# Designing a minibinder for a DUF3151 family protein

The target is a DUF3151 family protein from Actinomycetota: MSANVNLSGVGPADMRLPEVDTQLTAALDSALNQCDRDRRSAVVQLVAANPTYLEGWAWMGALGRDTMDSYMAYRVGYHRGLDALRGNGWKGSGYVRWSHLPNRGFLKCLQGLAKTSRLIGDNAEADRCEQFLLQLDPSHTF

The starting minibinder is: MDEDEVELIMLLETLATIMKSKFGFPDDPDSKFIDEMLKEAQEIYKNNPNKSFSDIIIEVMKKFN

Structure prediction before any mutation:
């Protein structure tokens, strides 16, 4: 079944974050190709220069030095992702689908926040994040 | 911003989130308390750049419990 048919004005419109500058995605690829010792630092430098780059925060979470470090990066990226959604007109009800690649940075941060919340024992926050993921994209398995 | 600022923002935003959850939404009576906790976390970080954020958060939570 094709999910691409969009009947504007019938149901909630999909939220589609803007395309990321290809220079930025290339810089991320370069940072991730650093040796294990330098990789996290290269991503931190990228995020320092581009603090609204949600995929950057998601990778800081993935490369976290311990569980709390990952949680903190996902938390910041999640909040900045909410800012980005709202700044692009999201009112809290539109879908934020995984199939739209620019949405993935936010969704990765929210998924990481759910997982790390569970690991640190904050089950209420983990449950909230998991339910939020389902609301945002009910057709994707997180 | 620079690398140290990224690390500090991670620490401070997380601590602020935890404290809002634990003490309710901050208003004027609670803001001094949160500010003191954030200043302490920042001081520990600056004086102990190799200490984990986990340990900093635990240390601050113990001090202000």
């Amino acid at each position: 079944m094709s999910a691409n048919v969009n009947l504007s004005g019938v149901g909630p419109a999909d939220m589609r974050l803007p395309e990321v500058d290809t220079q930025l995605t290339a810089a991320l690829d370069s940072a991730l190709n650093q040796c294990d010792r330098d990789r996290r630092s290269a991503v931190v430098q990228l995020v320092a220069a581009n603090p609204t780059y949600l995929e950057g925060w998601a990778w800081m979470g993935a490369l976290g030095r311990d569980t709390m470090d990952s949680y903190m990066a996902y938390r910041v990226g999640y909040h900045r992702g909410l800012d980005a959604l709202r700044g692009n007109g999201w009112k809290g009800s539109g879908y934020v689908r995984w199939s739209h690649l620019p949405n993935r940075g936010f969704l990765k941060c929210l998924q990481g926040l759910a997982k790390t919340s569970r690991l640190i024992g904050d089950n209420a926050e983990a449950d909230r994040c998991e339910q939020f993921l389902l609301q945002l994209d009910p057709s994707h398995t997180f | 911003m620079d690398e140290d600022e990224v690390e500090l923002i991670m620490l401070l935003e997380t601590l602020a989130t935890i404290m809002k959850s634990k003490f309710g939404f901050p208003d004027d009576p609670d803001s001094k308390f949160i500010d003191e906790m954030l200043k302490e976390a920042q001081e520990i970080y600056k004086n102990n750049p190799n200490k984990s954020f986990s340990d900093i958060i635990i240390e601050v939570m113990k001090k202000f419990n």

Every structure and change in binding described here is a computed prediction, not a measurement.

## The binder's first and third helices

Q: Step 1 makes the replacement M10Y in the binder's first helix. What does an aromatic ring do here?

A: The variant scores below the starting design, which remains the current lead. Neither can be placed reliably on the target, so contacts offer no explanation.

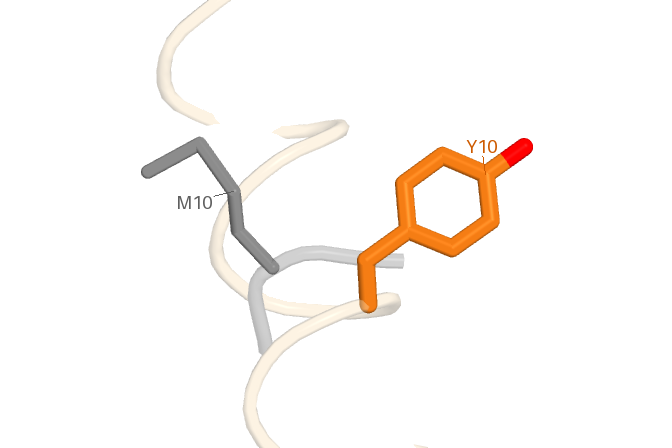
M10Y with the old binder overlaid on the new pose and no target residue in range; close-ups show old side chains in gray, new ones in orange and any target residues in blue. Only one of the repeated predictions is pictured each time, with dashes for its possible hydrogen bonds; a bond that most other predictions lack is treated as absent in the text.

Q: Step 2 pairs M10E with S54V in the third helix. How does the pair fare?

A: It is predicted to be deleterious and is dropped. Adding a charge and removing a hydroxyl still leaves the binding mode uncertain.

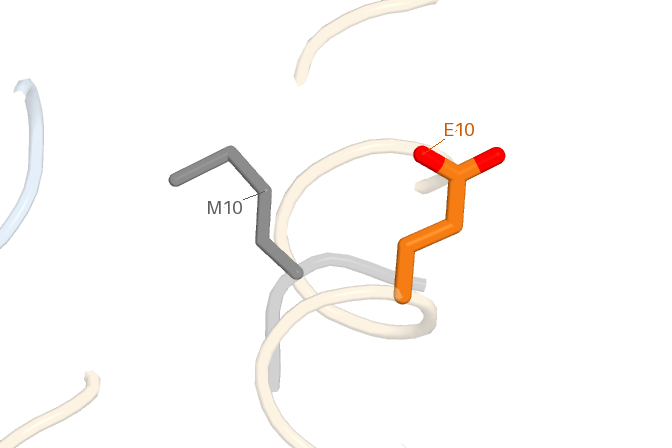
M10E, with the old binder overlaid on the new pose and no target residue in range.

Q: Step 3 puts two aromatics into the first helix, V6W and E7Y. What follows?

A: The design scores below the current lead and is set aside. Despite the larger side chains, no dependable pose emerges.

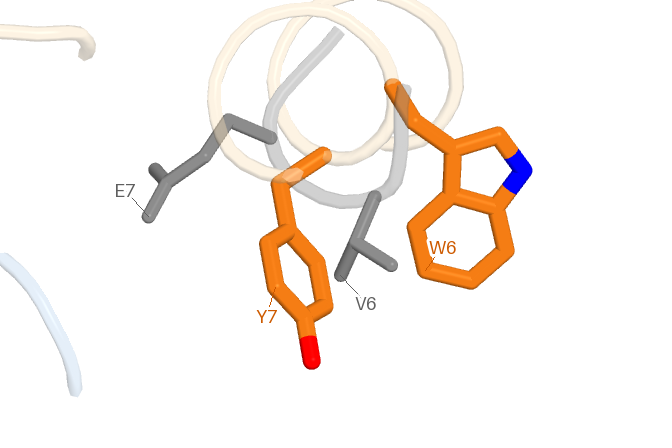
V6W and E7Y, with the old binder overlaid on the new pose and no target residue nearby.

Q: Step 4 combines E7Y with I57F. How does this compare?

A: It scores far above the start and becomes the current lead. The binder now has a defined pose: its Tyr7 hydrogen-bonds to target Arg40 and rests against Val44 and Arg65, while its Phe57 meets target Met68. Both rings plausibly supply useful nonpolar surface, but this step cannot divide the credit.

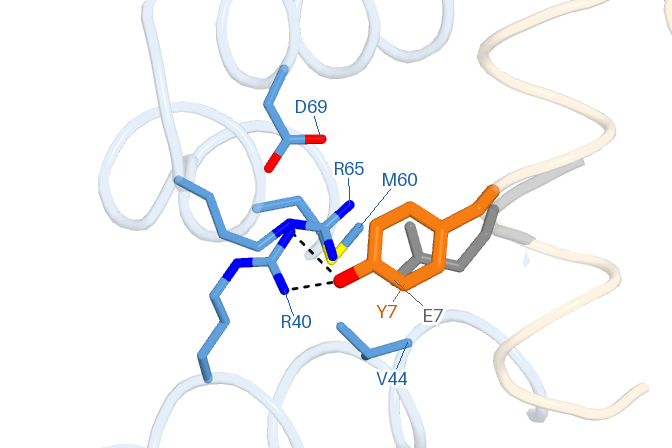
E7Y with target Arg40, Val44, Met60, Arg65 and Asp69.

## The first helix and the scaffold beyond it

Q: Step 5 shortens two side chains with L11V and T17A. What is the effect?

A: The pair is predicted to be strongly deleterious. In the current lead, binder Leu11 only grazes target Met72, whereas binder Thr17 lies against target Arg75 and His79. The variant loses its reliable pose, perhaps because the better-connected threonine is gone.

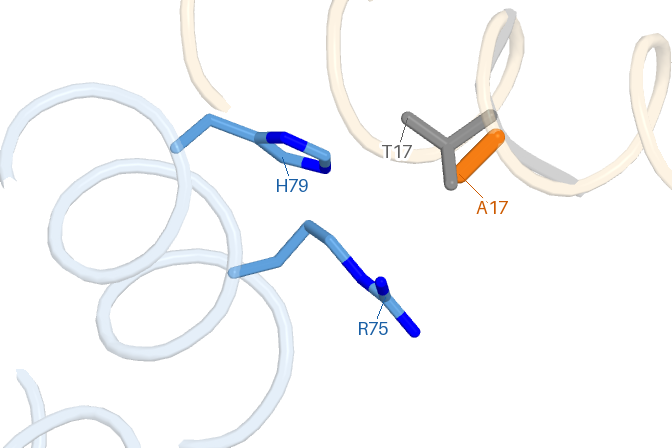
T17A with target Arg75 and His79.

Q: Step 6 makes T14A alone. How does alanine compare with threonine?

A: Binding is predicted to be much weaker. Binder Thr14 sits against target Tyr71 and Met72, and with alanine the placement becomes uncertain, so the current lead keeps threonine.

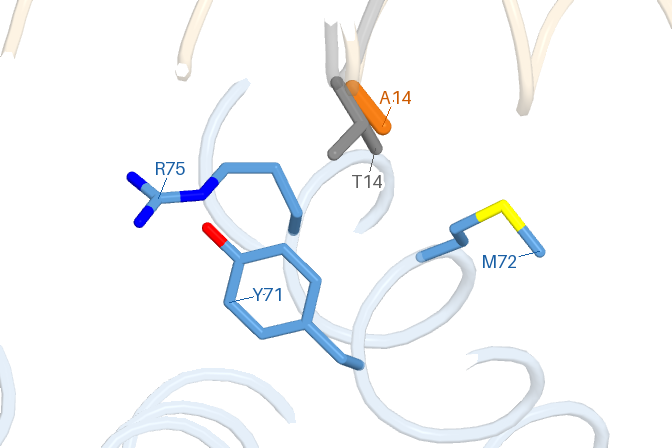
T14A with target Tyr71, Met72 and Arg75.

Q: Step 7 changes a binder loop with D27G. Does it matter?

A: The variant scores below the current lead. Neither residue keeps a contact with the target. Glycine may loosen the loop, but the interface gives no reason.

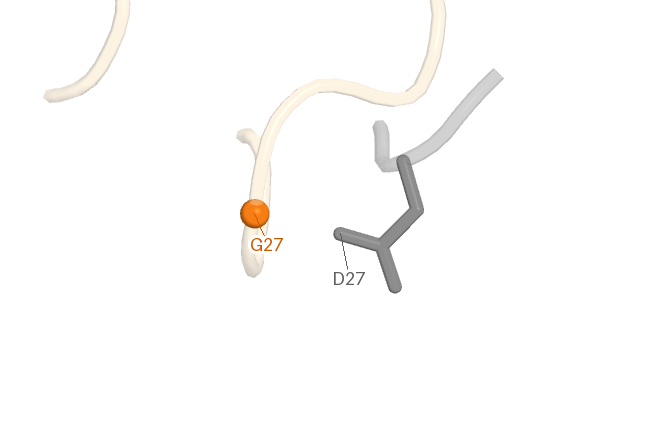
D27G, with the old binder overlaid on the new pose and no target residue nearby.

Q: Step 8 removes a ring with Y7G. What happens?

A: The replacement is predicted to be roughly neutral, and Tyr7 stays. Glycine gives up the contacts with target Arg40, Val44 and Arg65. Binder Met10 and Phe53 also lose target Met60 and Met72, respectively, while binder Ser54 gains a hydrogen bond to target Asp66. The ring seems dispensable, so step 4 may owe more to Phe57 or to removing Glu7.

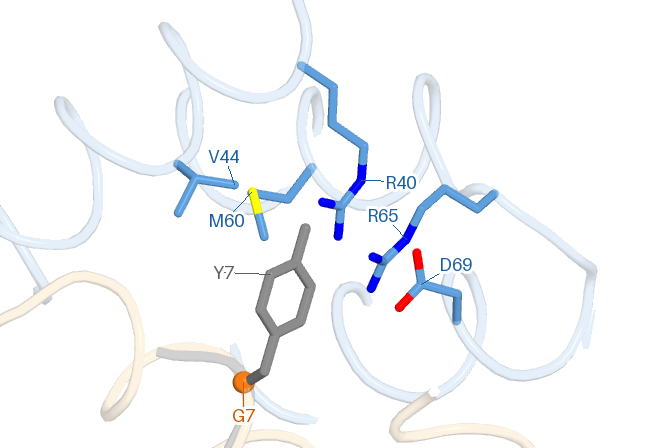
Y7G with target Arg40, Val44, Met60, Arg65 and Asp69.

Q: Step 9 adds a charge to the second helix with Q42E. How does it score?

A: It scores above the current lead and takes its place. Position 42 has no lasting target contact before or after. Binder Val6 newly touches target Met60, though how the replacement would cause that is unclear.

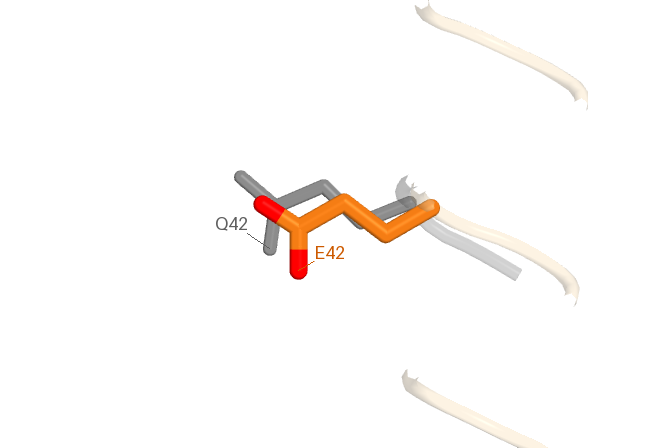
Q42E, with no target residue close enough to draw.

## Around the target helix bearing Met72 and Arg80

Q: Step 10 tries T14A with Glu42 in place. What is the result?

A: It is again predicted to be strongly deleterious. This time alanine keeps threonine's contacts with target Tyr71 and Met72, and binder Leu11 settles against Met72 too, so the contacts do not explain the drop.

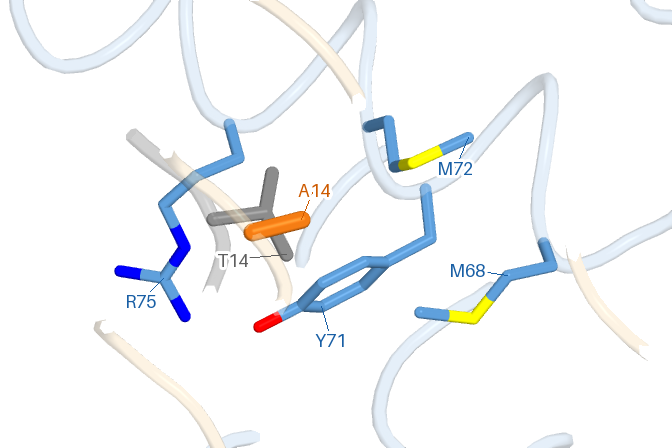
T14A with target Met68, Tyr71, Met72 and Arg75.

Q: Step 11 makes E13D. Are the two acids interchangeable?

A: The aspartate variant is predicted to bind much more weakly. Binder Glu13 lies against target Val76 and His79, hydrogen-bonds to His79 and forms a salt bridge with Arg80. Aspartate retains the Val76 contact and the hydrogen bond but loses the rest. Being one carbon shorter, it probably cannot reach Arg80.

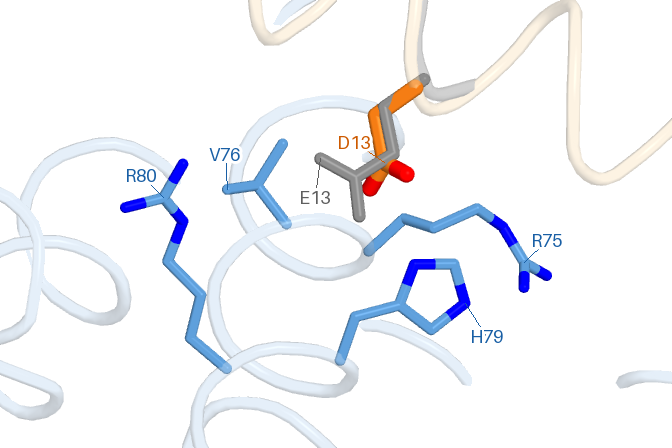
E13D with target Arg75, Val76, His79 and Arg80.

Q: Step 12 removes one acid and adds another, with D2T and S21D. Where does that leave the design?

A: It is predicted to bind more tightly and becomes the current lead. Binder Asp2 only brushes target Ala48, and Thr2 holds no contact. Unlike the unengaged Ser21, binder Asp21 forms a salt bridge with target Arg75 and a hydrogen bond to His79.

Nearby, binder Thr17 gains a hydrogen bond to target Arg75, binder Ile18 leans on that arginine, and binder Lys22 pairs with target Asp122. Binder Met1, Ile9 and Met10 lose contacts with target Ala48, Val76 and Met60, respectively. The new charge pairing is a plausible cause of the gain, although neither replacement is tested alone.

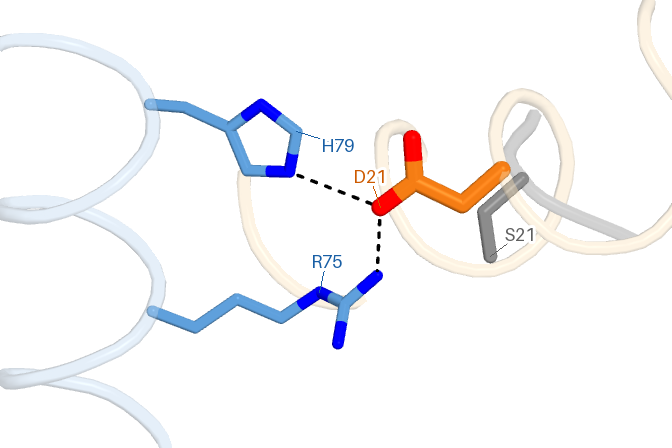
S21D with target Arg75 and His79, the old binder overlaid on the new pose.

Q: Step 13 exchanges two glutamates through E3L and E13H. How does the design respond?

A: It scores far below the current lead. Binder Glu3 hydrogen-bonds to target Ser41 and touches Val44, while binder Glu13 meets target Val76 and Arg80. Without them the pose is unreliable. Losing the Arg80 salt bridge would fit step 11, but either replacement could contribute.

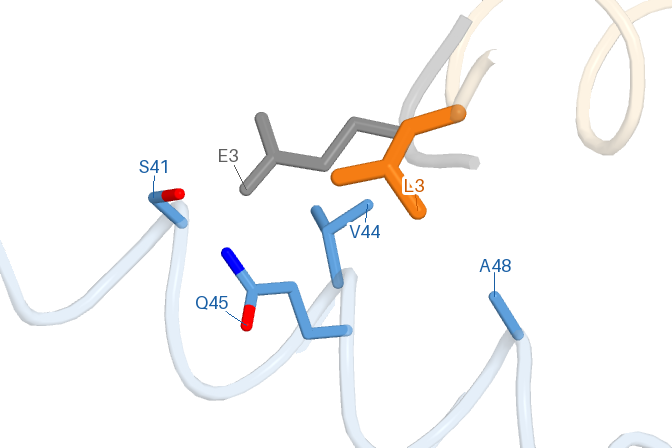
E3L with target Ser41, Val44, Gln45 and Ala48.

Q: Step 14 trims one carbon with I18V. Does it register?

A: The predicted effect is about neutral, and Ile18 stays. Valine keeps isoleucine's contact with target Arg75 but loses Tyr71, and binder Ser54 loses its hydrogen bond to target Asp66. Neither loss appears costly here.

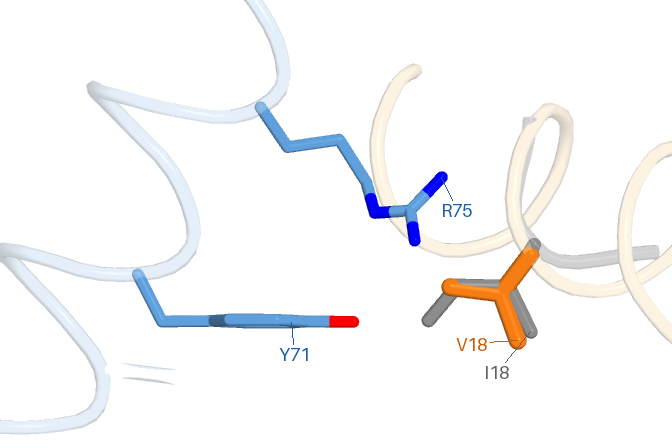
I18V with target Tyr71 and Arg75.

Q: Step 15 introduces T14Y. What does a large side chain do here?

A: Predicted binding is far weaker. Binder Thr14 nestles among target Tyr71, Met72 and Arg75, and the tyrosine variant has no trustworthy placement. The ring is probably too bulky for that space.

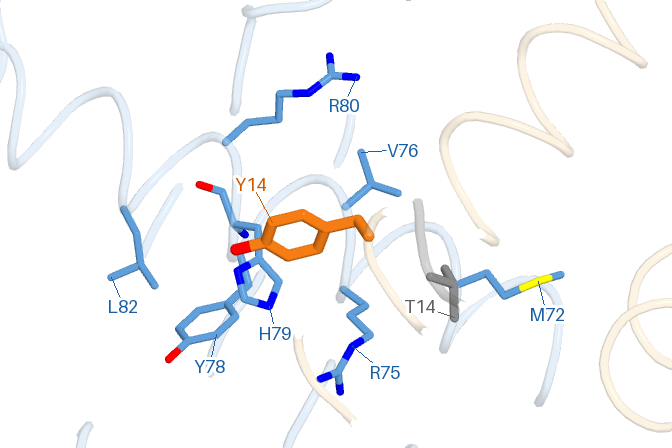
T14Y overlaid on the earlier pose, with target residues including Met72, Arg75, Val76 and His79.

Q: Step 16 combines T14A with D35N in the second helix. What comes of it?

A: The pair is predicted to be strongly beneficial and is carried forward. Of threonine's contacts with target Tyr71, Met72 and Arg75, binder Ala14 keeps only Met72. Position 35 stays unengaged. Elsewhere, binder Glu3 and Tyr7 gain packing against target Ser41 and Met60, respectively, and binder Ser54 hydrogen-bonds to the backbone of target Asp69.

Since T14A alone scores far lower in two earlier designs, its effect may depend on Asn35 or on the replacements from step 12. D35N could also supply the gain itself.

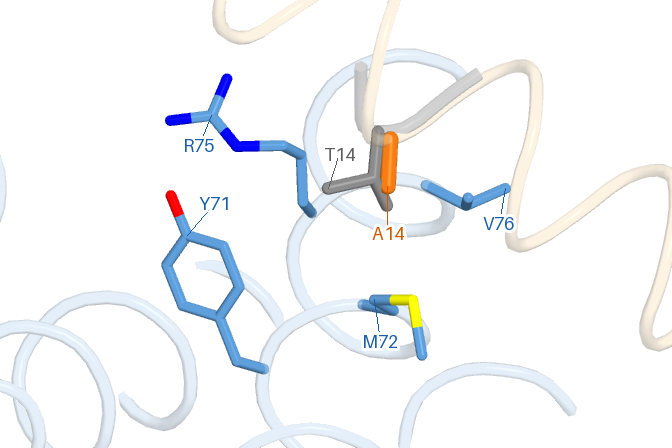
T14A with target Tyr71, Met72, Arg75 and Val76.

## The interface rim and the binder's loop

Q: Step 17 joins L11V to the loop replacement D28S. What changes?

A: The variant scores about level with the current lead and is not kept. Binder Val11 rests against target Met72, which leucine only skims, and position 28 makes no stable contact either way. This tolerance points toward T17A as the problem in step 5, although the background differs.

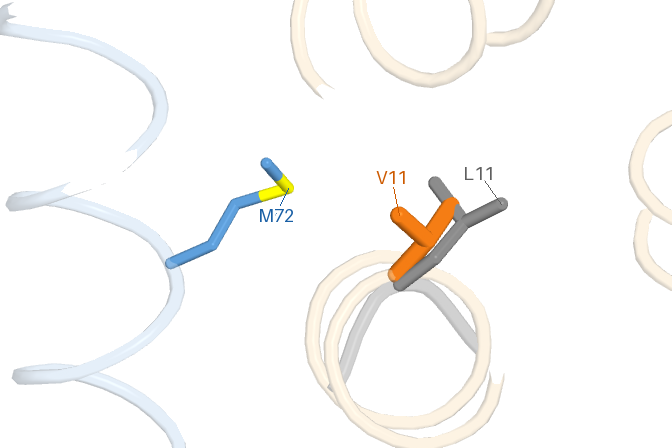
L11V with target Met72.

Q: Step 18 makes S31Q in the loop and F33T in the second helix. How do they fare?

A: Together they are predicted to be strongly deleterious. Neither original residue holds a target contact, yet the variant cannot be placed reliably. Phe33 may support the binder's own fold, though the contacts cannot establish this.

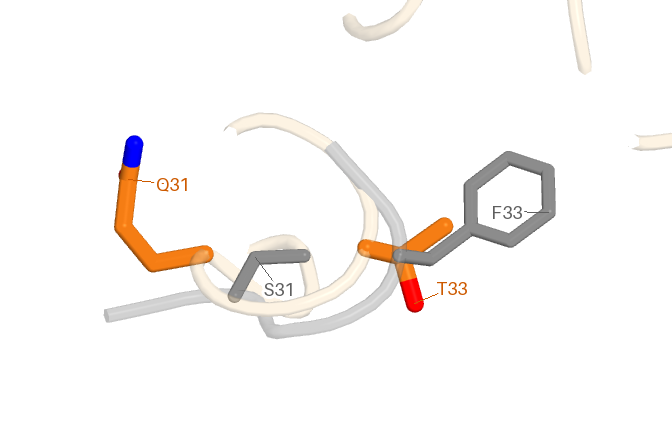
S31Q and F33T overlaid on the earlier pose, with no target residue nearby.

Q: Step 19 tries I18V with Ala14 and Asn35 present. What is its effect now?

A: It is again predicted to be about neutral, so the current lead stands. Both side chains touch target Tyr71 and Arg75, suggesting that the extra carbon adds little.

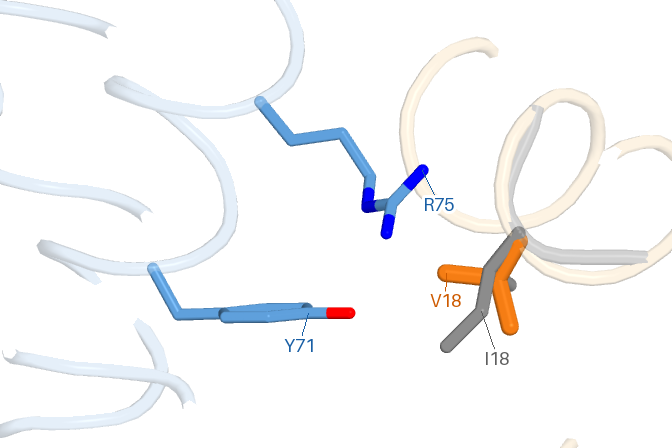
I18V beside target Tyr71 and Arg75.

## The whole interface

The best design comes from step 16 and scores far above the start, with a confidently predicted interface. It carries D2T, E7Y, T14A, S21D, D35N, Q42E and I57F.

Its sequence is: MTEDEVYLIMLLEALATIMKDKFGFPDDPDSKFINEMLKEAEEIYKNNPNKSFSDIFIEVMKKFN

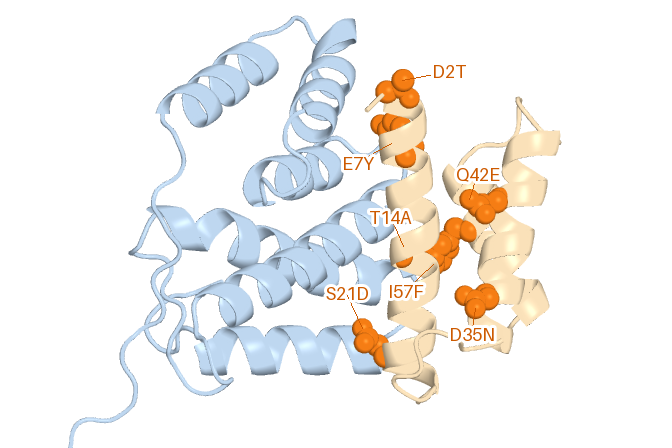
The final complex, with the target pale blue, the binder pale orange and side chains that differ from the start as orange spheres.

The predictions favor a first helix with a nonpolar middle and polar partners toward its ends. Binder Val6 and Tyr7 cover target Val44 and Met60, although the ring appears optional, and binder Met10 meets target Trp57, Met72, Ala73 and Val76. From the third helix, an aromatic Phe57 covers target Met68, Tyr71 and Met72, helped at Met68 by binder Ile58.

Among polar contacts, the predictions favor a full-length glutamate at binder position 13 for target Arg80. The best design also pairs its Asp21 and Thr17 with target Arg75 and His79, its Lys22 with target Asp122, its Glu3 with target Ser41 and Gln45, and its Ser54 with target Asp66 and Asp69.

Binder position 18 accepts isoleucine or valine. Position 14 suits a small residue, with alanine favored only in the final combination. The predictions argue against bulk at 14 or a shorter acid at 13, and suggest caution in trimming Thr17 or altering Asp27, Ser31 and Phe33, since even residues without target contacts can matter.